# Reshaping a nanobody against a PqqD family protein

The target is a PqqD family protein, or possibly one domain of it, from an unclassified Candidatus Omnitrophota bacterium. Its site combines a short strand and neighbouring loops with a helical face rich in acidic and aliphatic residues.

Target sequence: MDNLSKVYKKSESIIEREIEGEMILIPMLSDTVDLEKGLFLTLNETAKEIWRRIDGKRKVLDIVEDLESIYEADKDDLMLDVVGLFEELIEREMVLEVGIERIETIYDGK

Starting nanobody: QVQLVESGGGLVQPGRSLRLSCAASGYSLSRLRMAWYRQAPGKQRELVASIRGNGRTNYADSVKGRFTISRDNGKNTVYLQMNSLKPEDTAVYYCNVWLFDYWGQGTQVTVSS

Here is the predicted structure of the unmutated complex.
């Protein structure tokens, strides 16, 4: 799956809470079942920097390139790490892929 | 919830071997970097070994040639094979998923001289 060319936005159902430099992503749902399952995700500092860059506009590859300027890591390793985080966020429904059809529909009017 | 459970620790004589396991649940091992850390009494937690999704490994200098990290994605488990154990390897060993701040209770390794 080539996620590098895709754009994602944060789900509006996720609450961010920062504790001692770490970020906790908490699903906000209308029922209590997910609270009993403990389905939150705790991000370390690097993952927090990735999360902060999910803006509904940048491709995943653009995020990798931004982070490459900050971290002294092999680009291919960083790319694997970022893609791996996105796969986890997608599985947990914490991010949503932005569709190109919606962009064309919105722009239709002058 | 992501959970990591370390096991395989124990009391061993110098020169012996142990194999640690880290079983993950609530998390699908695929492409994320996994690492083993250790913390001896009165010391800061230190990186021992890591393995990335592409199989690349890194080791602390103090364990190179003696320890091997490996991964079995079908069992959702990461291993640390520890050979030629020394008293200075005595510590609580923790596994961790890079990018996430999940730590188990750890597993005690004691190498008595």
């Amino acid at each position: 799956m080539d996620n590098l060319s895709k754009v994602y936005k944060k789900s509006e159902s996720i609450i961010e809470r920062e504790i001692e430099g770490e970020m906790i992503l908490i699903p906000m749902l209308s029922d209590t079942v997910d609270l009993e399952k403990g389905l939150f995700l705790t991000l370390n500092e690097t993952a927090k920097e990735i999360w902060r860059r999910i803006d509904g506009k940048r491709k995943v590859l653009d995020i990798v390139e931004d982070l490459e300027s900050i971290y002294e890591a092999d680009k291919d390793d960083l790319m694997l790490d970022v893609v791996g985080l996105f796969e986890e966020l997608i599985e947990r429904e914490m991010v949503l892929e932005v569709g190109i059809e919606r962009i064309e529909t919105i722009y239709d009017g002058k | 919830q992501v959970q990591l459970v370390e096991s395989g620790g124990g009391l061993v004589q110098p020169g012996r071997s142990l194999r640690l396991s880290c079983a993950a649940s609530g998390y699908s091992l695929s492409r994320l970097r996994m690492a083993w850390y250790r913390q001896a009494p009165g010391k800061q937690r230190e990186l021992v070994a890591s393995i990335r999704g592409n199989g690349r490994t890194n080791y602390a200098d103090s364990v190179k040639g003696r320890f091997t990290i490996s991964r079995d994605n079908g069992k959702n488990t990461v291993y640390l094979q520890m050979n030629s154990l020394k008293p200075e390897d005595t510590a609580v060993y923790y596994c961790n998923v890079w990018l996430f701040d999940y730590w188990g209770q750890g597993t005690q390794v004691t190498v008595s001289s």

All structures and outcomes here come from computer prediction, and none is measured experimentally. Numbering runs sequentially along each chain, without an antibody scheme, and residues belong to the binder unless assigned to the target. Each design is made from the best so far, the incumbent, and its substitutions carry forward only if it replaces that incumbent.

## Design 1: G26E + L99N

Problem: What happens when CDR1 gains an acid and a CDR3 leucine becomes asparagine?

Solution: Predicted affinity is lower with G26E + L99N, and the binder cannot be placed reliably. Leu99 originally nestles against target Thr46, Ala47, Ile50, Asp81 and Leu85. A polar amide probably suits this largely nonpolar patch poorly, although replacing Gly26, whose backbone hydrogen-bonds to target Arg92, may also matter.

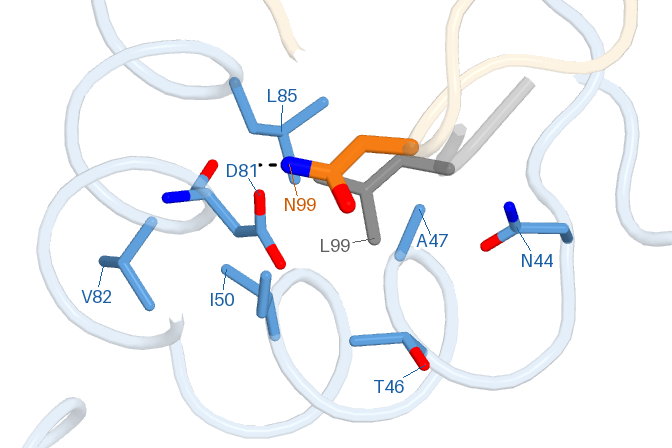
L99N is shown with the old side chain gray, the new one orange and target residues, including Ala47, Ile50 and Leu85, blue. In every panel, a dashed line is a polar contact in that particular model; the discussion ignores those that don't recur across predictions.

## Design 2: S28T + R52S

Problem: How does the binder fare with threonine in CDR1 and serine replacing a CDR2 arginine?

Solution: S28T + R52S is predicted to be beneficial and becomes the incumbent. Arg52's salt bridges to target Asp77 and Asp81 disappear, and both new residues only graze the surface. However, Arg33 gains a bridge to target Asp77, while Arg31 switches from target Glu87 to Glu88 and Glu91. The remaining arginines may pair more comfortably, but neither substitution can be credited alone.

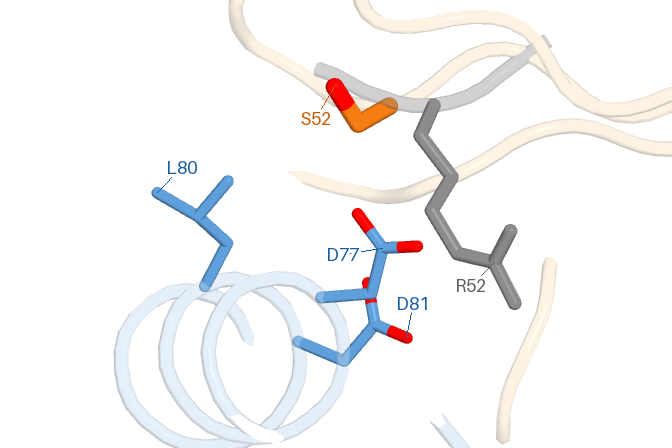
R52S appears beside target Asp77, Leu80 and Asp81.

## Design 3: N54Y

Problem: What does an aromatic ring at CDR2 position 54 do?

Solution: N54Y is predicted to be neutral, so the incumbent stays. Tyrosine rests on target Leu80 just as asparagine does, and its larger surface finds no new partner.

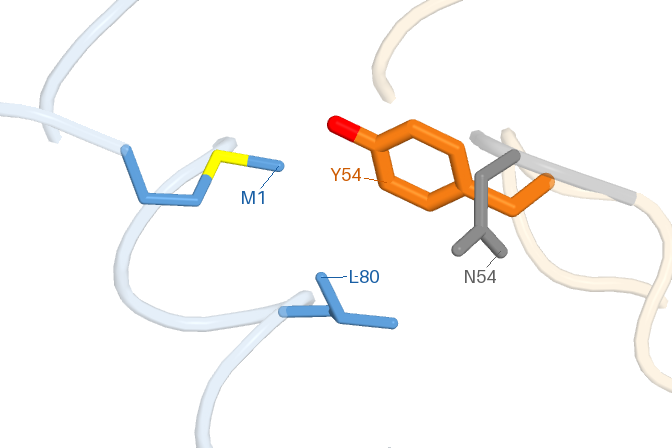
N54Y is drawn with target Met1 and Leu80.

## Design 4: R56K

Problem: Does it matter which basic residue occupies CDR2 position 56?

Solution: Predicted binding is about the same with R56K. Lysine keeps the salt bridges to target Asp74 and Asp77, suggesting that either positive group fits. Elsewhere, Arg31 gains a bridge to target Glu87 and Asn58 loses its hydrogen bond to target Asp77.

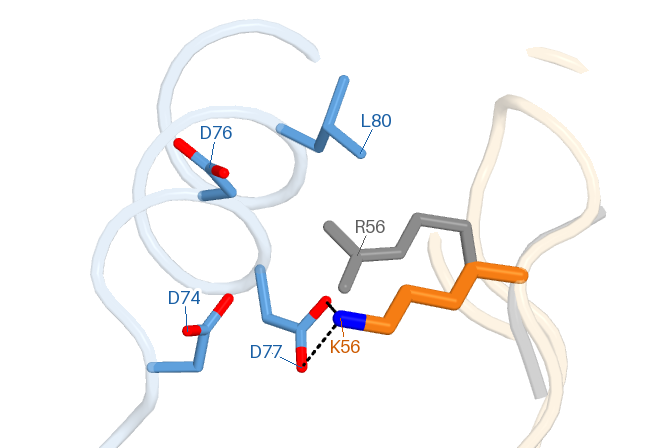
R56K is shown near target Asp74, Asp76 and Asp77.

## Design 5: Y27R + R56S

Problem: What if CDR1 gains an arginine while CDR2 gives one up?

Solution: Y27R + R56S leaves predicted affinity essentially unchanged. Where Tyr27 only brushes target Arg92, Arg27 pairs with target Glu88 and Glu91, but Arg31 loses those same partners. Ser56 offers a hydrogen bond to target Asp77 in place of arginine's salt bridges. These and other shifts appear to cancel.

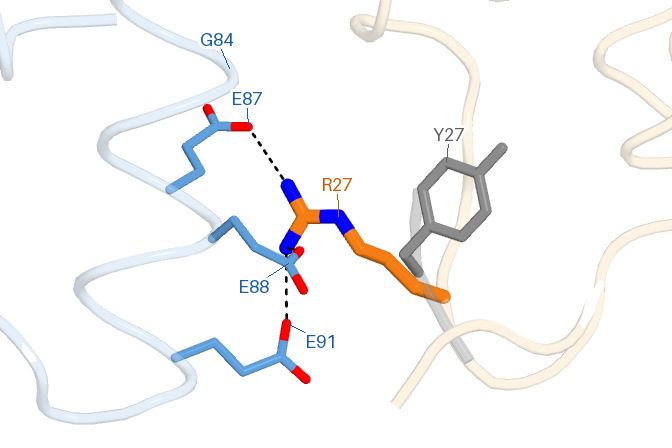
Y27R is shown with target Glu87, Glu88 and Glu91, the old binder overlaid on the new pose.

## Design 6: G26T + F100K

Problem: What follows from threonine in CDR1 and lysine in place of CDR3's phenylalanine?

Solution: Predicted binding is far weaker for G26T + F100K, and no dependable complex emerges. In the incumbent, Phe100 lies against target Leu41, Leu43, Leu85 and Glu88, whereas Gly26 hardly reaches target Arg92. Burying a charge among leucines is the likelier cause, though the substitutions are not separated.

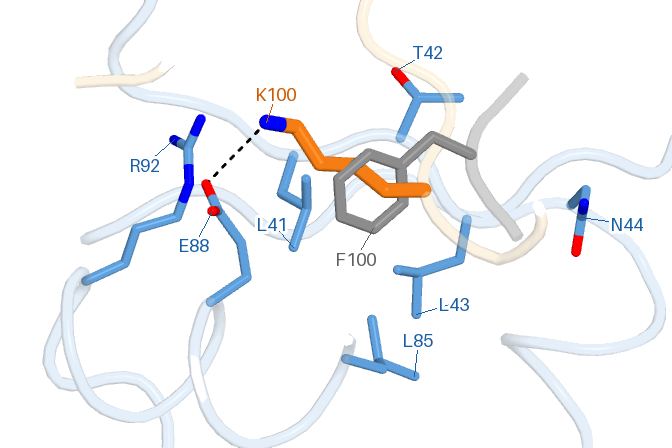
F100K appears among target Leu41, Leu43, Leu85 and Glu88.

## Design 7: Y102W

Problem: How does the end of CDR3 respond to a larger ring?

Solution: The prediction for Y102W is neutral. Tyr102 touches target Thr42 and hydrogen-bonds to the backbone of target Phe40 and Thr42; tryptophan instead leans on target Leu41. Nonpolar contact plausibly offsets the lost bonds.

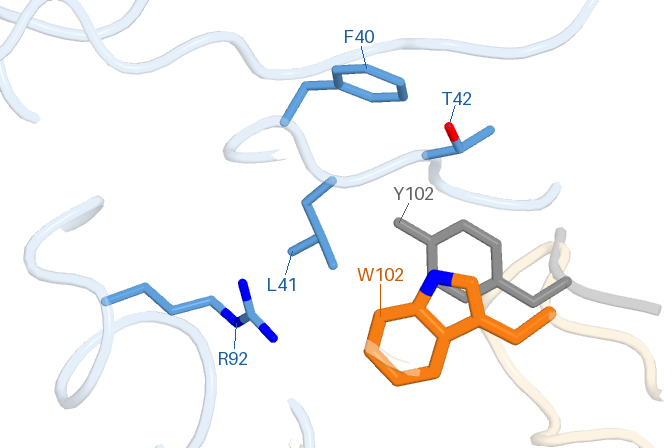
Y102W is drawn beside target Phe40, Leu41 and Thr42.

## Design 8: R33P

Problem: What is the effect of proline at CDR1 position 33?

Solution: R33P is predicted to be strongly deleterious, leaving the binding arrangement uncertain. It removes the arginine that forms salt bridges with target Asp77 and Asp81. Proline also restricts the backbone and lacks an amide hydrogen, so the damage may go beyond lost charge.

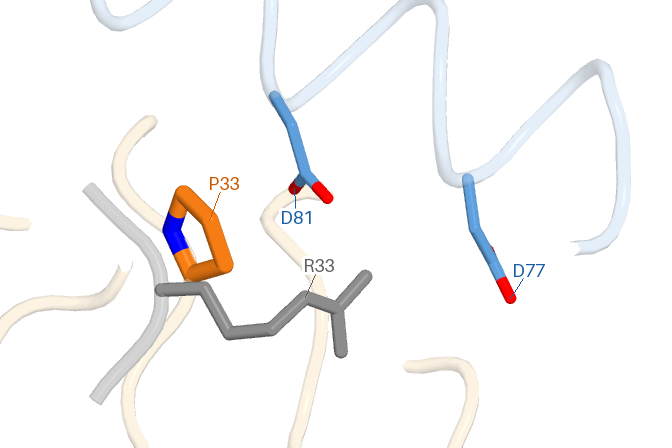
R33P is shown with target Asp77 and Asp81.

## Design 9: L99Q

Problem: How does glutamine compare with leucine at CDR3 position 99?

Solution: With L99Q, predicted affinity is lower and the model settles on no trustworthy placement. This time the loss belongs to position 99 alone. The patch around target Ala47, Ile50 and Leu85 seems to prefer leucine's branched hydrocarbon to an amide that needs hydrogen-bond partners.

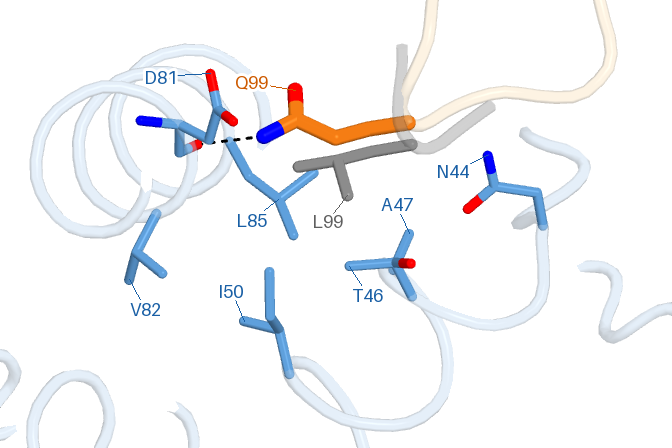
L99Q appears with target Thr46, Ala47, Ile50 and Leu85.

## Design 10: R33S + D101G

Problem: What happens when charged residues in CDR1 and CDR3 both become small and uncharged?

Solution: Predicted binding holds about level with R33S + D101G. Ser33 trades arginine's salt bridges for side-chain and backbone hydrogen bonds to target Asp81. Gly101 keeps the backbone bond to target Thr42 while removing an acid near target Glu22. Opposing effects may cancel, but position 33 can evidently do without a charge here.

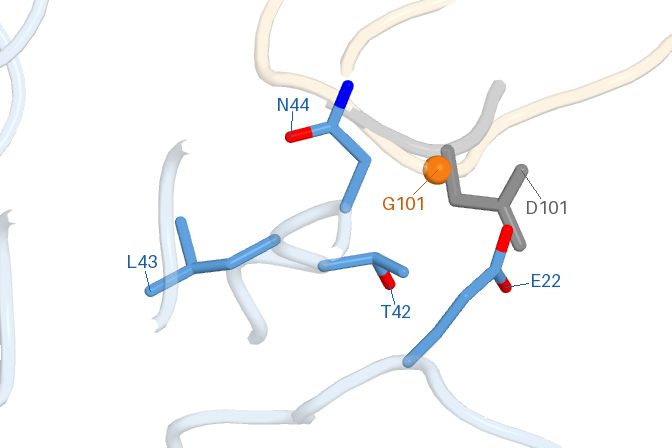
D101G is drawn near target Glu22, Thr42 and Asn44.

## Design 11: Y102H

Problem: What does a smaller, polar ring do at CDR3 position 102?

Solution: Predicted affinity is higher with Y102H, the new incumbent. Histidine keeps a hydrogen bond to the backbone of target Thr42 and, while losing the one to target Phe40, extends its packing across target Phe40, Leu41 and Thr42. The compact ring probably fits this stretch more closely. Arg31 also regains its bridge to target Glu87.

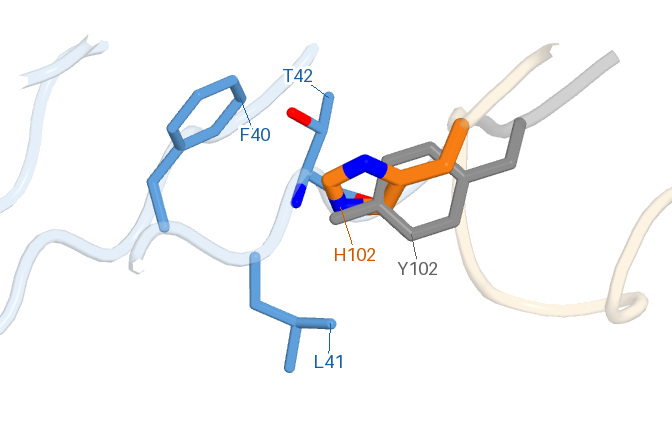
Y102H is shown alongside target Phe40, Leu41 and Thr42.

## Design 12: D101S

Problem: What changes when serine replaces the aspartate in CDR3?

Solution: D101S gives stronger predicted binding and is carried forward. Asp101 holds a negative charge close to target Glu22, whereas serine hydrogen-bonds to that glutamate and preserves the backbone pairing with target Thr42. Turning repulsion into attraction likely explains the gain.

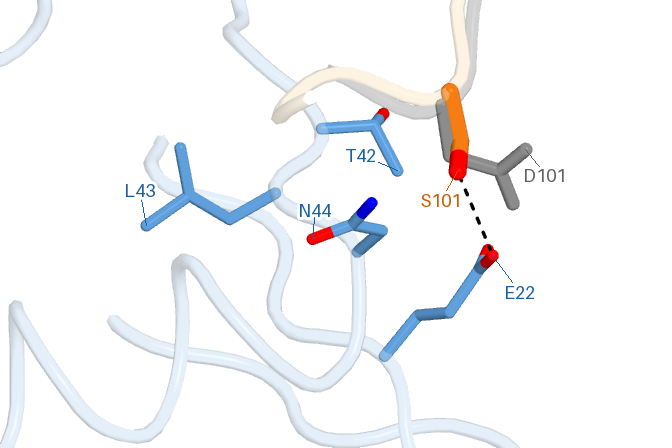
D101S appears beside target Glu22, Thr42 and Asn44.

## Design 13: W98R + H102Y

Problem: How does CDR3 fare with arginine at 98 and tyrosine back at 102?

Solution: Predicted affinity is much lower for W98R + H102Y. Trp98 lies against target Thr46 and Asp81 and makes a backbone hydrogen bond to target Asn44; Arg98 holds no lasting contact, despite the nearby acid. Tyr102 gives up histidine's packing against target Phe40 and Leu41. Design 11 suggests that this reversal costs something, and losing tryptophan probably adds to it.

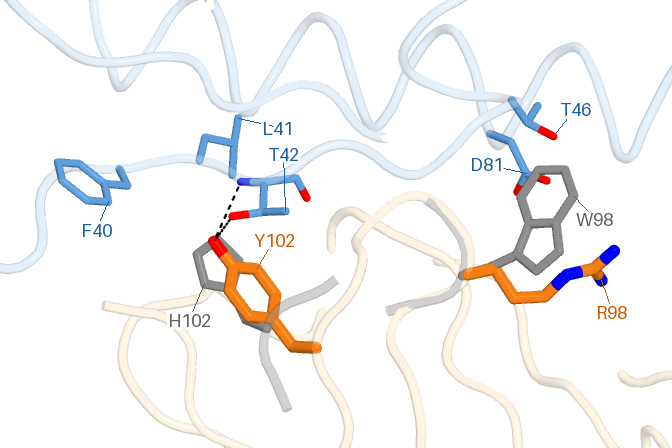
W98R + H102Y is drawn with target Phe40, Leu41, Thr42, Thr46 and Asp81.

## Design 14: R31Y + L99E

Problem: What results from tyrosine at CDR1 position 31 and glutamate at CDR3 position 99?

Solution: R31Y + L99E is predicted to be highly deleterious, with no credible docked structure. Tyrosine cannot reproduce Arg31's salt bridge to target Glu87. Glutamate would put a negative charge into Leu99's nonpolar patch, beside target Asp81. Both may contribute, and the latter echoes the earlier polar replacements.

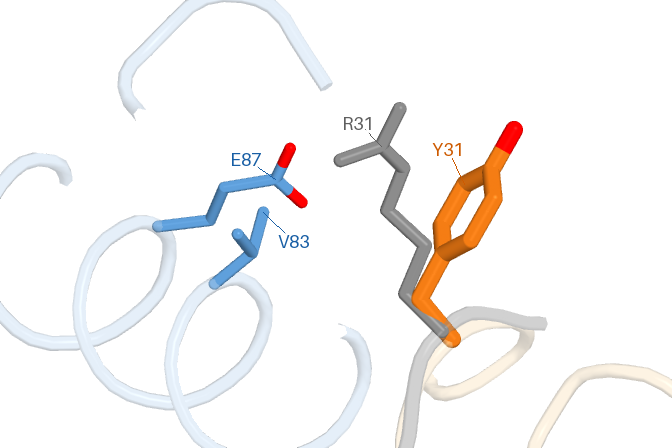
R31Y is shown with target Val83 and Glu87, the variant overlaid on the earlier design's pose.

## Design 15: R33T + N54Y

Problem: What does threonine at CDR1 position 33 do together with tyrosine in CDR2?

Solution: Predicted binding is stronger, making R33T + N54Y the incumbent. Thr33 replaces arginine's salt bridges with side-chain and backbone hydrogen bonds to target Asp81. Tyr54 reaches target Asp76 as well as Leu80, and Gln1, Tyr27 and Arg31 gain packing. Since N54Y alone is neutral in Design 3, the gain may come from threonine or depend on the changed surroundings.

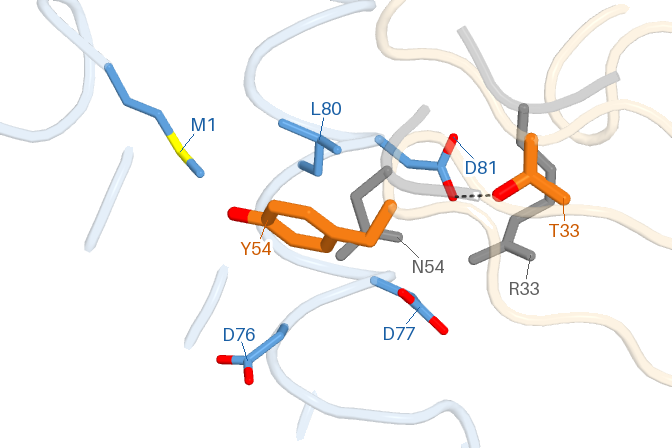
R33T + N54Y appears with target Asp76, Asp77, Leu80 and Asp81.

## Design 16: T33S + S101N

Problem: How much do conservative polar exchanges in CDR1 and CDR3 matter?

Solution: T33S + S101N lowers predicted affinity. Ser33 retains the hydrogen bonds to target Asp81, and Asn101 retains those to target Glu22 and Thr42. The contacts do not explain the loss.

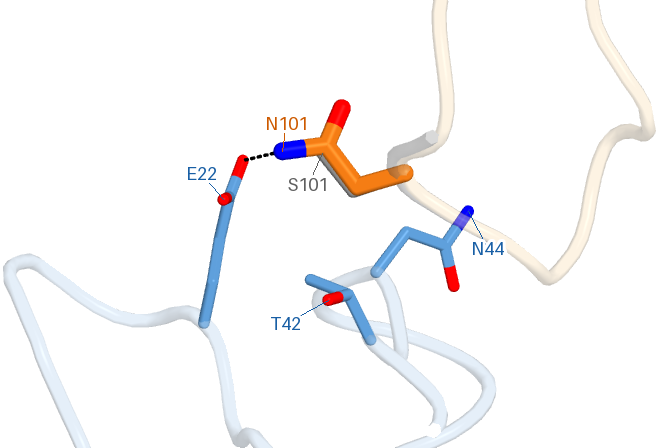
S101N is shown near target Glu22, Thr42 and Asn44.

## Design 17: L29F + L32F

Problem: What happens when two CDR1 leucines become phenylalanines?

Solution: L29F + L32F is predicted to be beneficial and takes over as incumbent. Leu32 touches only target Gly84, while Phe32 spreads over target Gly84, Leu85 and Glu88. Glycine's lack of a side chain plausibly leaves room on the helix for a ring. Thr28 also gains a hydrogen bond to target Glu88. Position 29 has no persistent target contact before or after, although Phe29 could help shape the loop.

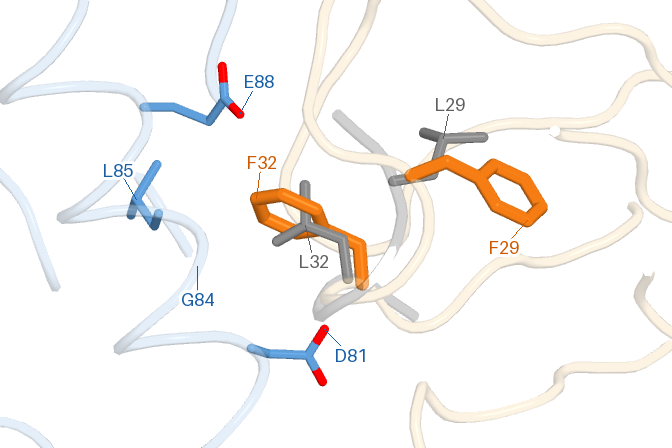
L29F + L32F is drawn with target Asp81, Gly84, Leu85 and Glu88.

## Design 18: S52T + Y54G

Problem: How does CDR2 respond to threonine at 52 and glycine at 54?

Solution: Predicted binding is weaker with S52T + Y54G. Thr52 preserves serine's hydrogen bond and packing with target Asp77. Gly54, however, loses target Asp76 and scarcely meets target Leu80, while Arg56 no longer packs against target Asp74 and Asp77. The missing ring or a looser loop is a plausible cause.

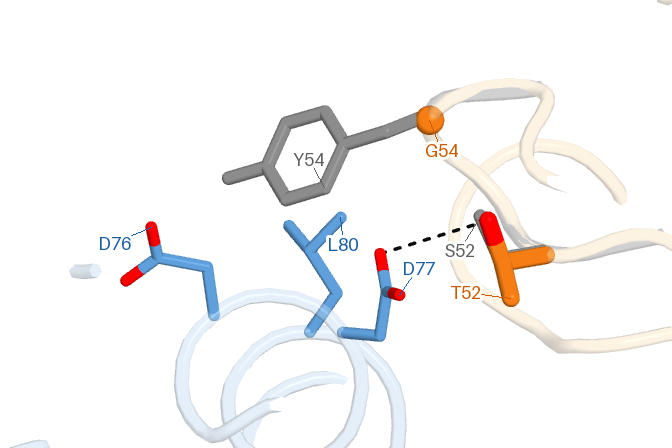
S52T + Y54G appears beside target Asp76, Asp77 and Leu80.

## Design 19: L99P + S101A

Problem: What do proline at 99 and alanine at 101 do to CDR3?

Solution: L99P + S101A is predicted to be deleterious, and the incumbent stands. Pro99 still contacts target Asn44, Ala47 and Leu85 but loses target Thr46, Ile50 and Asp81. Ala101 lacks the hydroxyl that bonds to target Glu22, and Trp98 loses its backbone bond to target Asn44. Either substitution could be responsible.

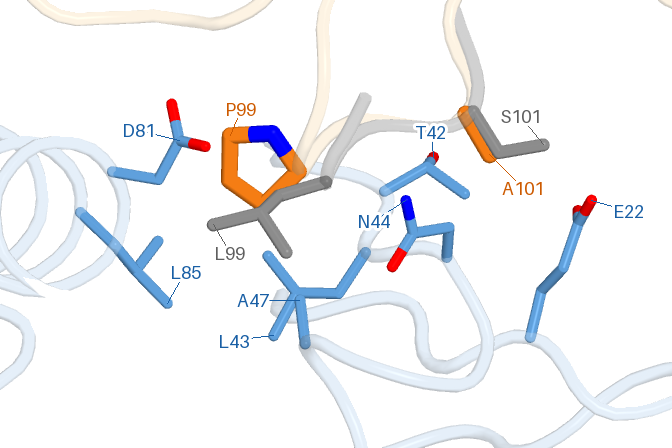
L99P + S101A is shown with target Glu22, Asn44, Ala47 and Leu85.

## The final design

The best overall is Design 17, which carries S28T + L29F + L32F + R33T + R52S + N54Y + D101S + Y102H. Its predicted affinity is far higher than that of the starting nanobody, and its interface is modelled with confidence.

Final sequence: QVQLVESGGGLVQPGRSLRLSCAASGYTFSRFTMAWYRQAPGKQRELVASISGYGRTNYADSVKGRFTISRDNGKNTVYLQMNSLKPEDTAVYYCNVWLFSHWGQGTQVTVSS

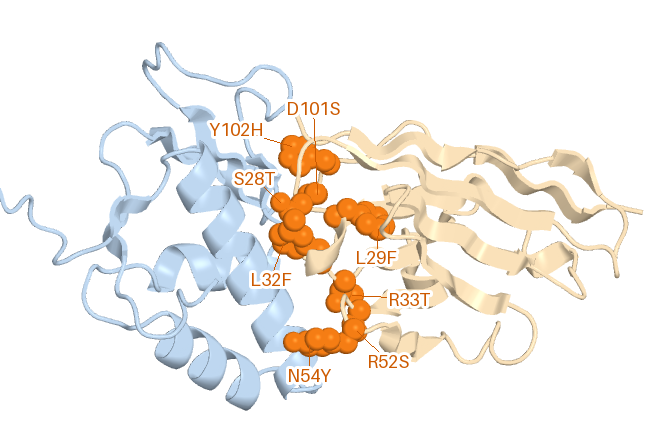
The whole final complex shows the target pale blue, the binder pale orange and side chains that differ from the start as orange spheres.

## What this target wants from a binder

The predictions favor a hydrophobic core in CDR3. Trp98 covers target Thr46 and Leu78, Leu99 sits against target Ala47, Ile50 and Leu85, and Phe100 meets target Leu41, Leu43 and Leu85. Backbone hydrogen bonds from positions 99 and 101 align the loop with target Asn44 and Thr42. Beside this core, the favored choices are serine at 101, facing target Glu22, and histidine at 102.

Along the target's acidic helix, the predictions favor small hydroxyl residues combined with rings: Thr33 and Ser52 bond to target Asp81 and Asp77, while Phe32 and Tyr54 cover target Gly84 and Leu80. These arrive in paired substitutions, so their individual worth is less certain. Arg31 and Arg56 supply salt bridges at either end, to target Glu87 and Asp74, but an acidic surface does not reward every arginine.

The predictions argue against polar replacements for Leu99, proline at 33 and aspartate at 101. On the less direct evidence of paired substitutions, they also disfavor charges at 98 to 100, proline at 99 and glycine at 54.